# Designing a minibinder for a DUF2808 domain

The target is a DUF2808 domain-containing protein from Cyanobacteriota.

Target sequence: MIRFQRLFAATLGVATSLALAPGMLVPSVEASPEPLMAQADAMDQVDATDIPCTKLQEVTTGETEVRKRIQNRVVARSNWHTDFLVPNSPEFDYYVALVTVENTGPYHLDIHLRLPQGGSEPAFSGRADVEAGTTYVIPFQSPTGRHPAVVNARLGGVNGNYYSISVAACES

Starting binder: MKKTLIMPIPTPKGFLKLAFIIEGNQVIAVIKNISKEEAKEVDEATKKFFKEEFPKLSEEEKMKFKLALKMALEKISE

Co-folded model of the target and the binder:
């Protein structure tokens, strides 16, 4: 797994050297630090690299990322639904959907969690006008803490627009 | 109340903007290309957000933020 490193922290070691003598070559105490330095300190507070996440397989293809063309049909079913299988173990606390759109336009996404015994729970709903090339990263969870069998993503928009979608399940 | 954080992320291909939108119990990260000039403008807002707003988030919101950042950075690294 490739992890985004805190390059600025490794480069400068700024946090620990702030207590050092005045006049250091990297005066980290100065008000105009490099953008990377400011983000290094903040990113340490929000590091989640130790949280295990598993990419889920789409039920039809077995792929973990699926590219789809929106098809709004009157006679045939619309192809808005994509189902991802959730393993029975381990227990997952959170899920993350990643959606990349290829075409500018309106999109709407509803995510439901399908329970093994039947029924489903709403987990996310959102609408946006999206610019081509944008990726959305959307964490969500079961509203009841139950372990679903399927993550169902219903994504609609302008007929003929393309997007890609994947879902990960995370143990935290 | 809607909160927004924008972070510039340097990559070999240029700069990406990682925008977090926090509203209700939802946290969404959005990845877009940005210019080097735009990247400089967002750094001060980043400092302010982590000092003043992030500590006020619920534990659930903080976890969603952490996971969104993790998965966004992994996506950027592909």
């Amino acid at each position: 797994m490739i992890r985004f490193q805190r390059l600025f922290a490794a480069t400068l070691g700024v946090a620990t050297s702030l207590a050092l003598a005045p006049g250091m070559l990297v005066p980290s105490v100065e008000a105009s630090p490099e953008p990377l330095m400011a983000q290094a300190d903040a990113m340490d507070q929000v590091d989640a690299t130790d949280i295990p996440c598993t990419k889920l397989q789409e039920v039809t293809t077995g792929e973990t990322e699926v590219r789809k063309r929106i098809q709004n049909r009157v006679v045939a079913r619309s192809n808005w639904h994509t189902d991802f299988l959730v393993p029975n173990s381990p227990e997952f606390d959170y899920y993350v959907a990643l959606v990349t759109v290829e075409n500018t336009g309106p999109y709407h996404l509803d995510i439901h969690l399908r329970l093994p015994q039947g029924g489903s729970e709403p987990a996310f709903s959102g609408r946006a006008d999206v610019e081509a090339g944008t990726t959305y990263v959307i964490p969500f969870q079961s509203p009841t803490g139950r372990h679903p069998a399927v993550v169902n993503a219903r994504l609609g928009g302008v007929n003929g627009n393309y997007y890609s979608i994947s879902v990960a399940a995370c143990e935290s | 109340m809607k909160k927004t954080l924008i972070m510039p992320i340097p990559t070999p291909k240029g700069f990406l903007k990682l925008a977090f939108i926090i509203e209700g119990n939802q946290v969404i990260a959005v990845i877009k290309n940005i210019s080097k000039e735009e990247a400089k403008e967002v750094d001060e807002a980043t400092k302010k957000f982590f000092k003043e707003e992030f500590p006020k988030l619920s534990e659930e919101e903080k976890m969603k933020f952490k996971l969104a950042l993790k998965m966004a950075l992994e996506k950027i690294s592909e």

All structures and outcomes here are computed predictions, untested by experiment.

## V30A, I31V and E74D

Binder strand residues V30 and I31 touch target Y136 and T135, respectively; helical E74 has no steady partner. How should this candidate rank against the starting design?

Result: Far below it in predicted binding. The pose shifts, and V31 keeps its backbone hydrogen bond to target T135 but loses the packing. Smaller side chains may fit this strand poorly, though no substitution is isolated.

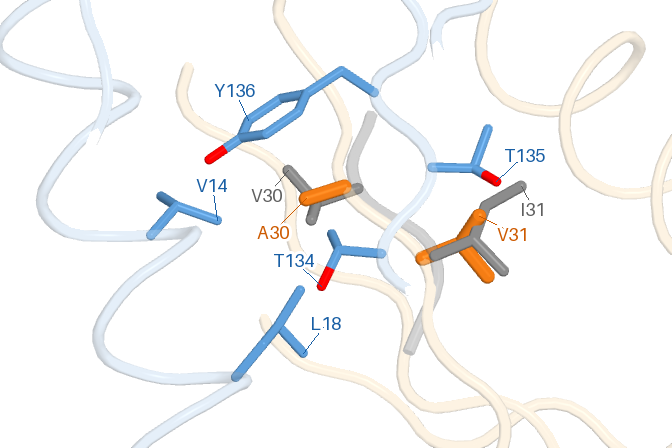
I31V and V30A near target T135 and Y136, with old side chains gray, new ones orange and target residues blue. Here and below, any dashes link polar atoms that lie close in one sampled model; the description keeps to bonds found in a majority of the models.

## L67I

L67, in the binder's second helix, rests against target I51, Y94 and C170. Does L67I leave predicted binding intact?

Result: Yes, essentially untouched, and the starting design remains the current lead. Isoleucine keeps those partners and adds target V96, suggesting this hydrophobic patch accepts either shape.

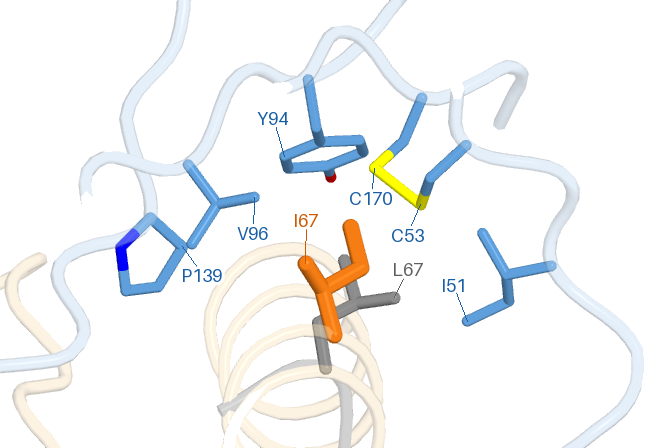
L67I amid target I51, Y94, V96 and C170.

## Q26V, E60D and A68R

Binder strand residue Q26 meets target F124. In the second helix, E60 grazes target Y94 and Q141, and A68 touches P139. Does this candidate gain or lose affinity?

Result: It loses much predicted affinity and cannot be placed reliably. Arginine may crowd target P139, but the other substitutions could contribute.

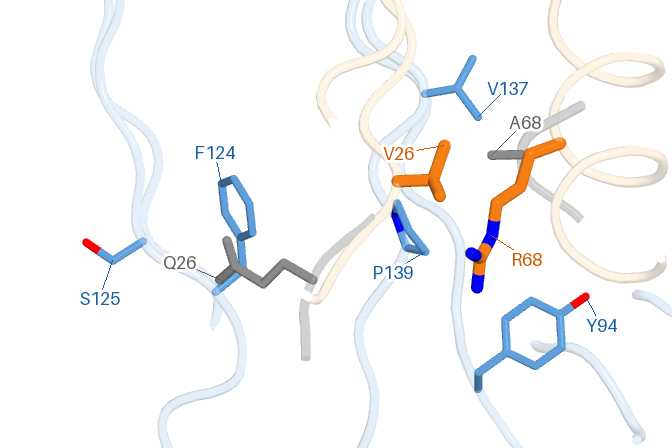
A68R and Q26V with target P139 and F124.

## K64Y

The binder's helical K64 lies against target Y94, P139 and Q141. Where should K64Y rank?

Result: Below the current lead in predicted binding. Tyrosine retains those partners and hydrogen-bonds to Q141, but the pose shifts. A rigid ring may fit less easily than flexible lysine.

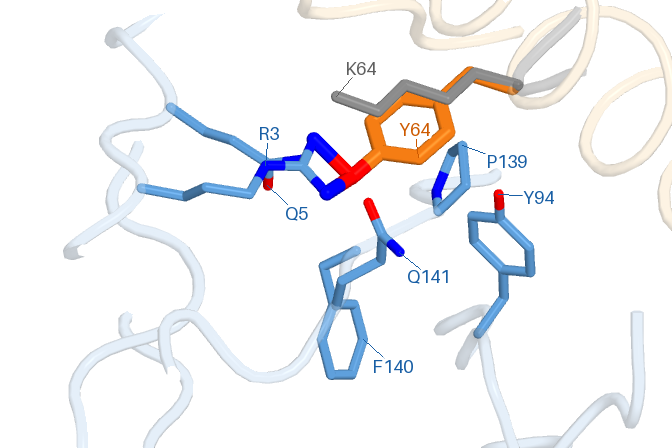
K64Y beside target Y94, P139 and Q141.

## V27L

Binder strand residue V27 brushes target V137, I138 and P139. Does V27L preserve binding?

Result: Yes, predicted binding hardly changes, and the current lead stays. Leucine settles against target P139 in a shifted pose, so a little extra bulk seems tolerable.

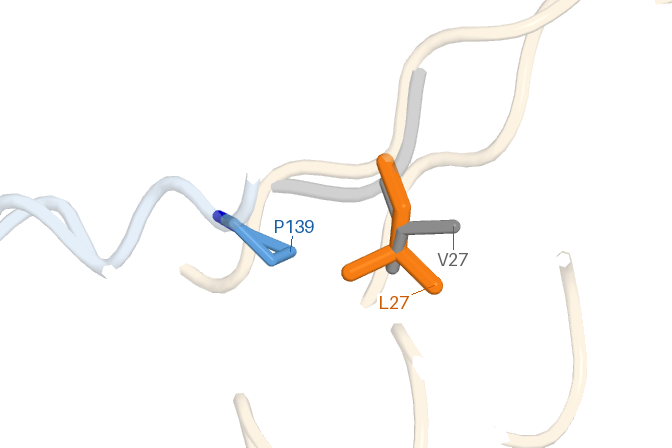
V27L next to target P139.

## P8F

P8, in the binder's first strand, makes a backbone hydrogen bond to target Q39. Does P8F gain or lose affinity?

Result: Predicted affinity falls sharply. The pose shifts but the hydrogen bond survives, so the contacts do not explain the loss.

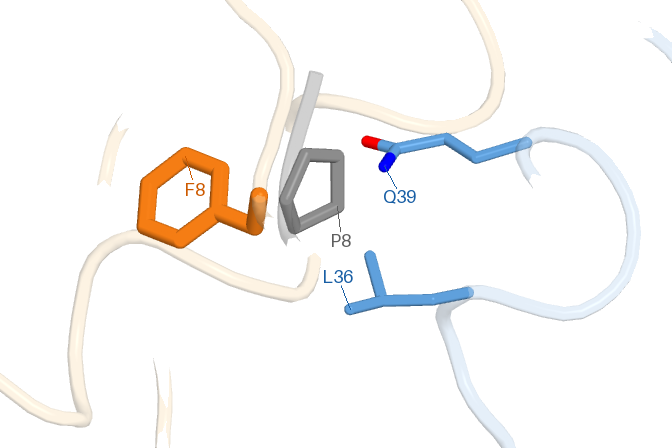
P8F near target L36 and Q39.

## P10E, A29E and K70D

Binder P10 skims target F4, strand residue A29 pairs with target V137, and helical K70 touches target A48 and C53. How should this candidate rank?

Result: Far below the current lead in predicted binding, with no dependable placement. Acidic groups probably suit these nonpolar neighbours poorly, though their individual effects are unknown.

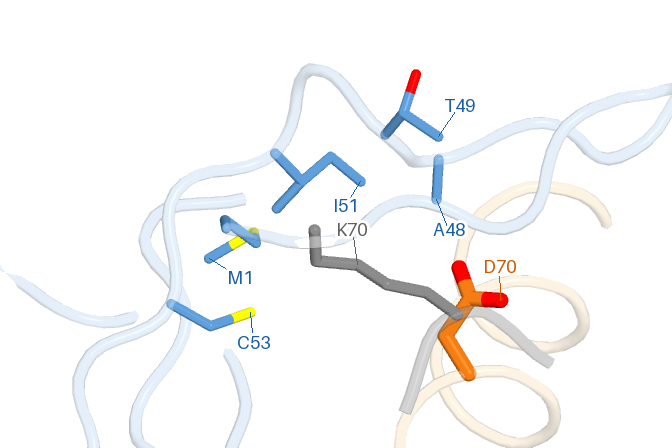
K70D near target A48, I51 and C53.

## T46V

T46, in the binder's first helix, lightly touches target Q39. Does T46V leave binding intact?

Result: Yes, predicted binding is about level, and the current lead stays. Valine merely grazes target A42, suggesting the lost hydroxyl matters little.

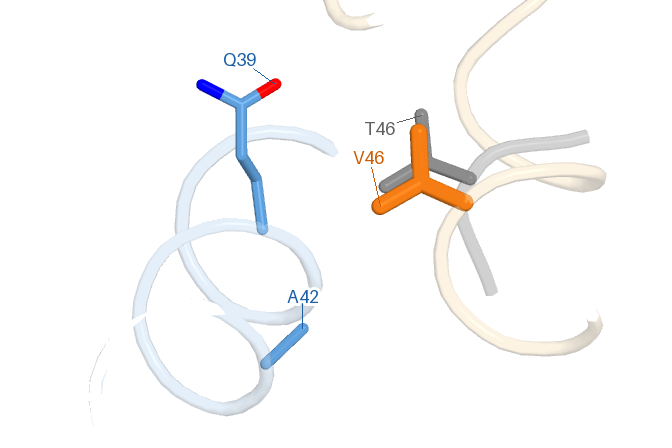
T46V near target Q39 and A42.

## V27A

Binder V27 sits at the fringe of target V137, I138 and P139. Does alanine here gain or lose affinity?

Result: It loses a great deal of predicted affinity. Those light contacts persist, but the pose shifts, and binder F54 and K70 lose target V46 and A48, respectively. Since leucine is tolerated, bulk here may support the binder's own fold.

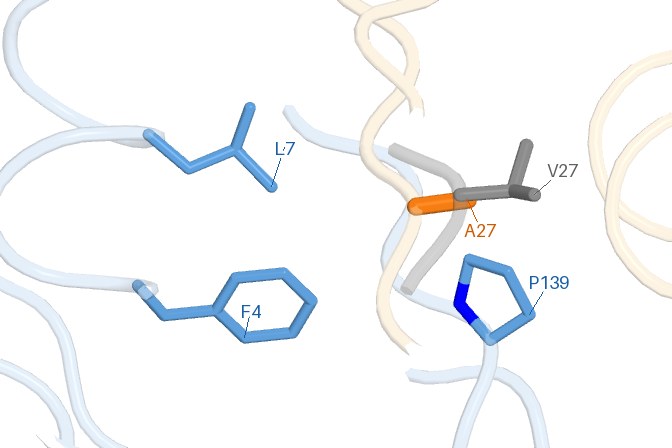
V27A with target F4, L7 and P139.

## Q26L, L57M and M63K

Binder Q26 touches target F124, loop residue L57 has no steady partner, and helical M63 meets target I51, Y94 and S172. Where should this candidate rank?

Result: Far below the current lead in predicted binding. In a shifted pose, L26 adds target I2, while K63 retains only Y94. A charge beside hydrophobic I51 is a plausible but unisolated cause.

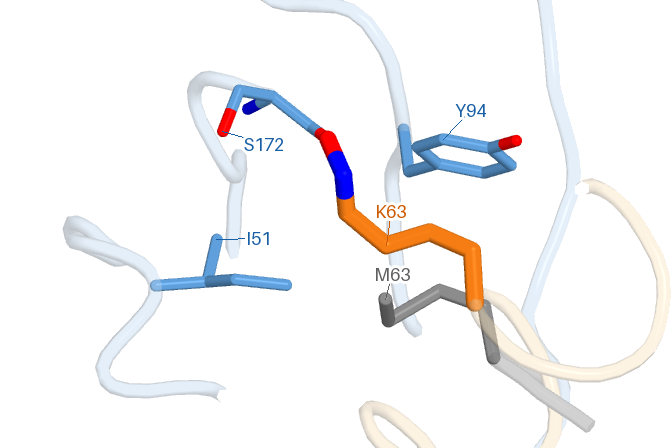
M63K with target I51, Y94 and S172.

## E41N

Binder loop residue E41 makes no lasting target contact. Does E41N preserve binding?

Result: Yes, and predicted binding improves, making this the current lead. Asparagine only brushes target V29 and A31, but the pose shifts and binder L73 reaches target M43. Removing the charge may allow better seating.

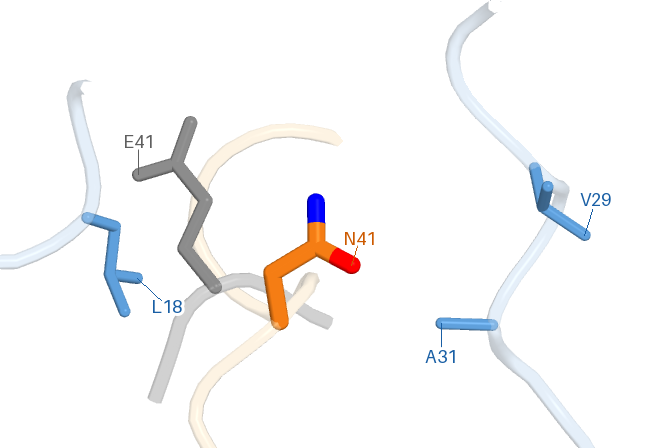
E41N near target V29 and A31.

## I6T, F50L and E60I

Binder strand residue I6 has no steady partner, helical F50 covers target A42 and V46, and E60 grazes target Y94 and Q141. Does this candidate gain or lose affinity?

Result: It loses predicted affinity. The pose shifts, and L50 keeps target A42 but loses V46. The larger ring may span this helix better, although the substitutions are not separated.

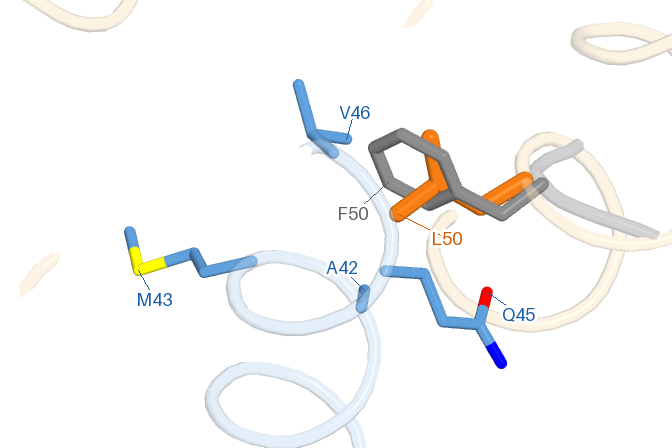
F50L beside target A42 and V46.

## P8Y, V30I and D43T

In the current lead, P8 touches and hydrogen-bonds to target Q39, V30 meets target Y136, and helical D43 meets target A38. How should this candidate rank?

Result: Higher in predicted binding, so it becomes the current lead, retaining E41N. In the shifted pose, T43 touches target P35 and A38, I30 keeps Y136, and Y8 only skims L36 and Q39. Binder L73 also gains target F4. Uncharged threonine and larger isoleucine may suit their nonpolar neighbours, but no single substitution can be credited.

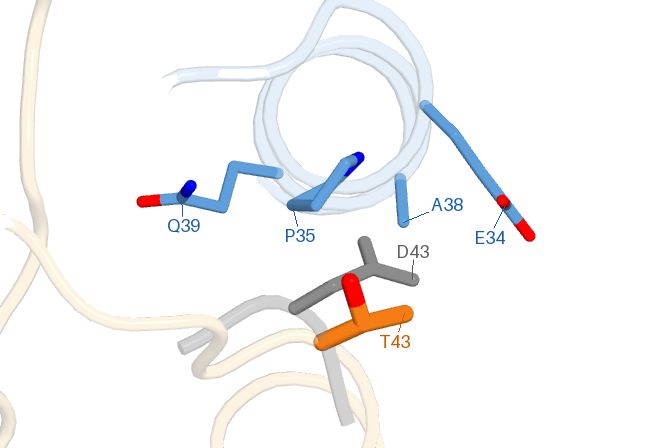
D43T beside target P35 and A38.

## F15Y, A29V and K36E

Binder strand residue F15 and loop residue K36 lack steady partners, while A29 pairs with target V137. Does this candidate leave binding intact?

Result: No, predicted binding is severely impaired. Binder V29 maintains the pairing, but the pose shifts, and binder L73 and K75 lose target F4 and T135, respectively. Which substitution is responsible is unclear.

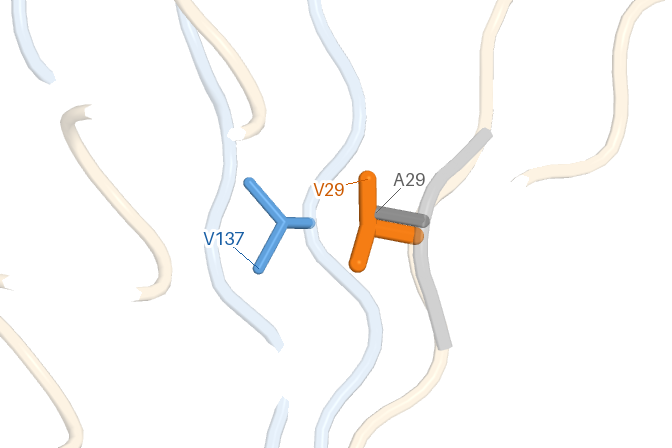
A29V against target V137.

## Y8F, V27N and M63W

Binder Y8 grazes target L36 and Q39, V27 skirts target V137 to P139, and M63 touches target I51 and Y94. Does this candidate gain or lose affinity?

Result: It loses predicted affinity. W63 adds target S172, but the pose shifts, and binder A29 and K32 lose packing along the target strand. Polar asparagine may support the fold poorly, though its effect is not isolated.

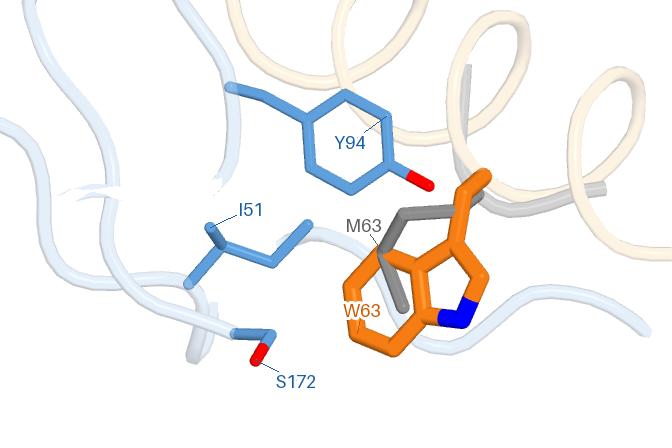
M63W with target I51, Y94 and S172.

## F15V

F15, in the binder's second strand, has no steady target contact. Where should F15V rank?

Result: Level with the current lead in predicted binding, and it is not carried forward. Valine also finds no steady partner, suggesting the ring is dispensable.

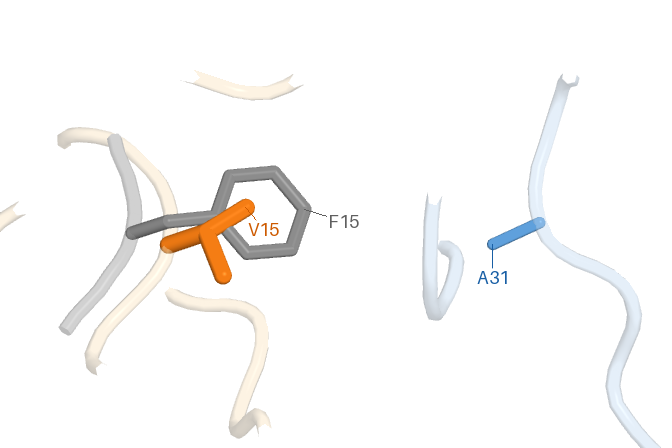
F15V with target A31.

## What this target wants

The best design carries P8Y, V30I, E41N and D43T. It has a confidently modelled interface and ranks far above the start in predicted binding.

Final binder: MKKTLIMYIPTPKGFLKLAFIIEGNQVIAIIKNISKEEAKNVTEATKKFFKEEFPKLSEEEKMKFKLALKMALEKISE

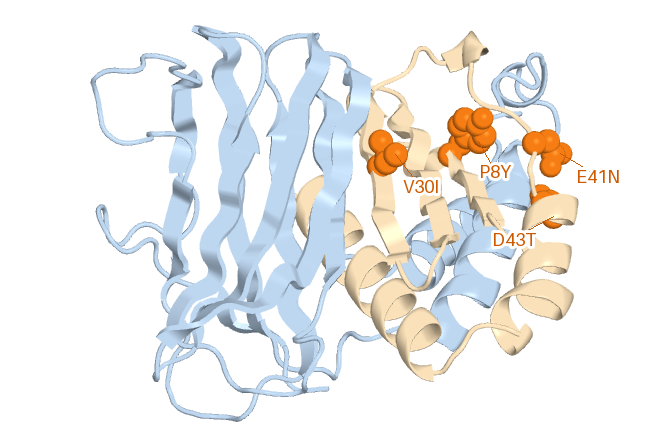
The final complex, with the target pale blue, the binder pale orange and substituted side chains as orange spheres.

The predictions favor a binder strand whose A29 and I31 pair through the backbone with target V137 and T135. Hydrophobic I28 and I30 lie against target Y136, and K32 forms a salt bridge with target E131.

They also favor nonpolar coverage from the helices: binder F50 and F54 on target V46, M63 and L67 on target I51 and Y94, small A68 on target P139, and L73 on target F4 and M43. Binder K75 supplies a salt bridge to target E65. Near target P35, the best design uses uncharged N41 and T43.

In the binder, the predictions favor valine or leucine at 27 and leucine or isoleucine at 67. They argue against alanine at 27, tyrosine at 64 and P8F alone, although tyrosine at 8 is accepted in combination. More tentatively, because these substitutions come in groups, avoid shrinking 30, 31 or 50 and placing new charges at 29, 63 or 68, or an acid at 70.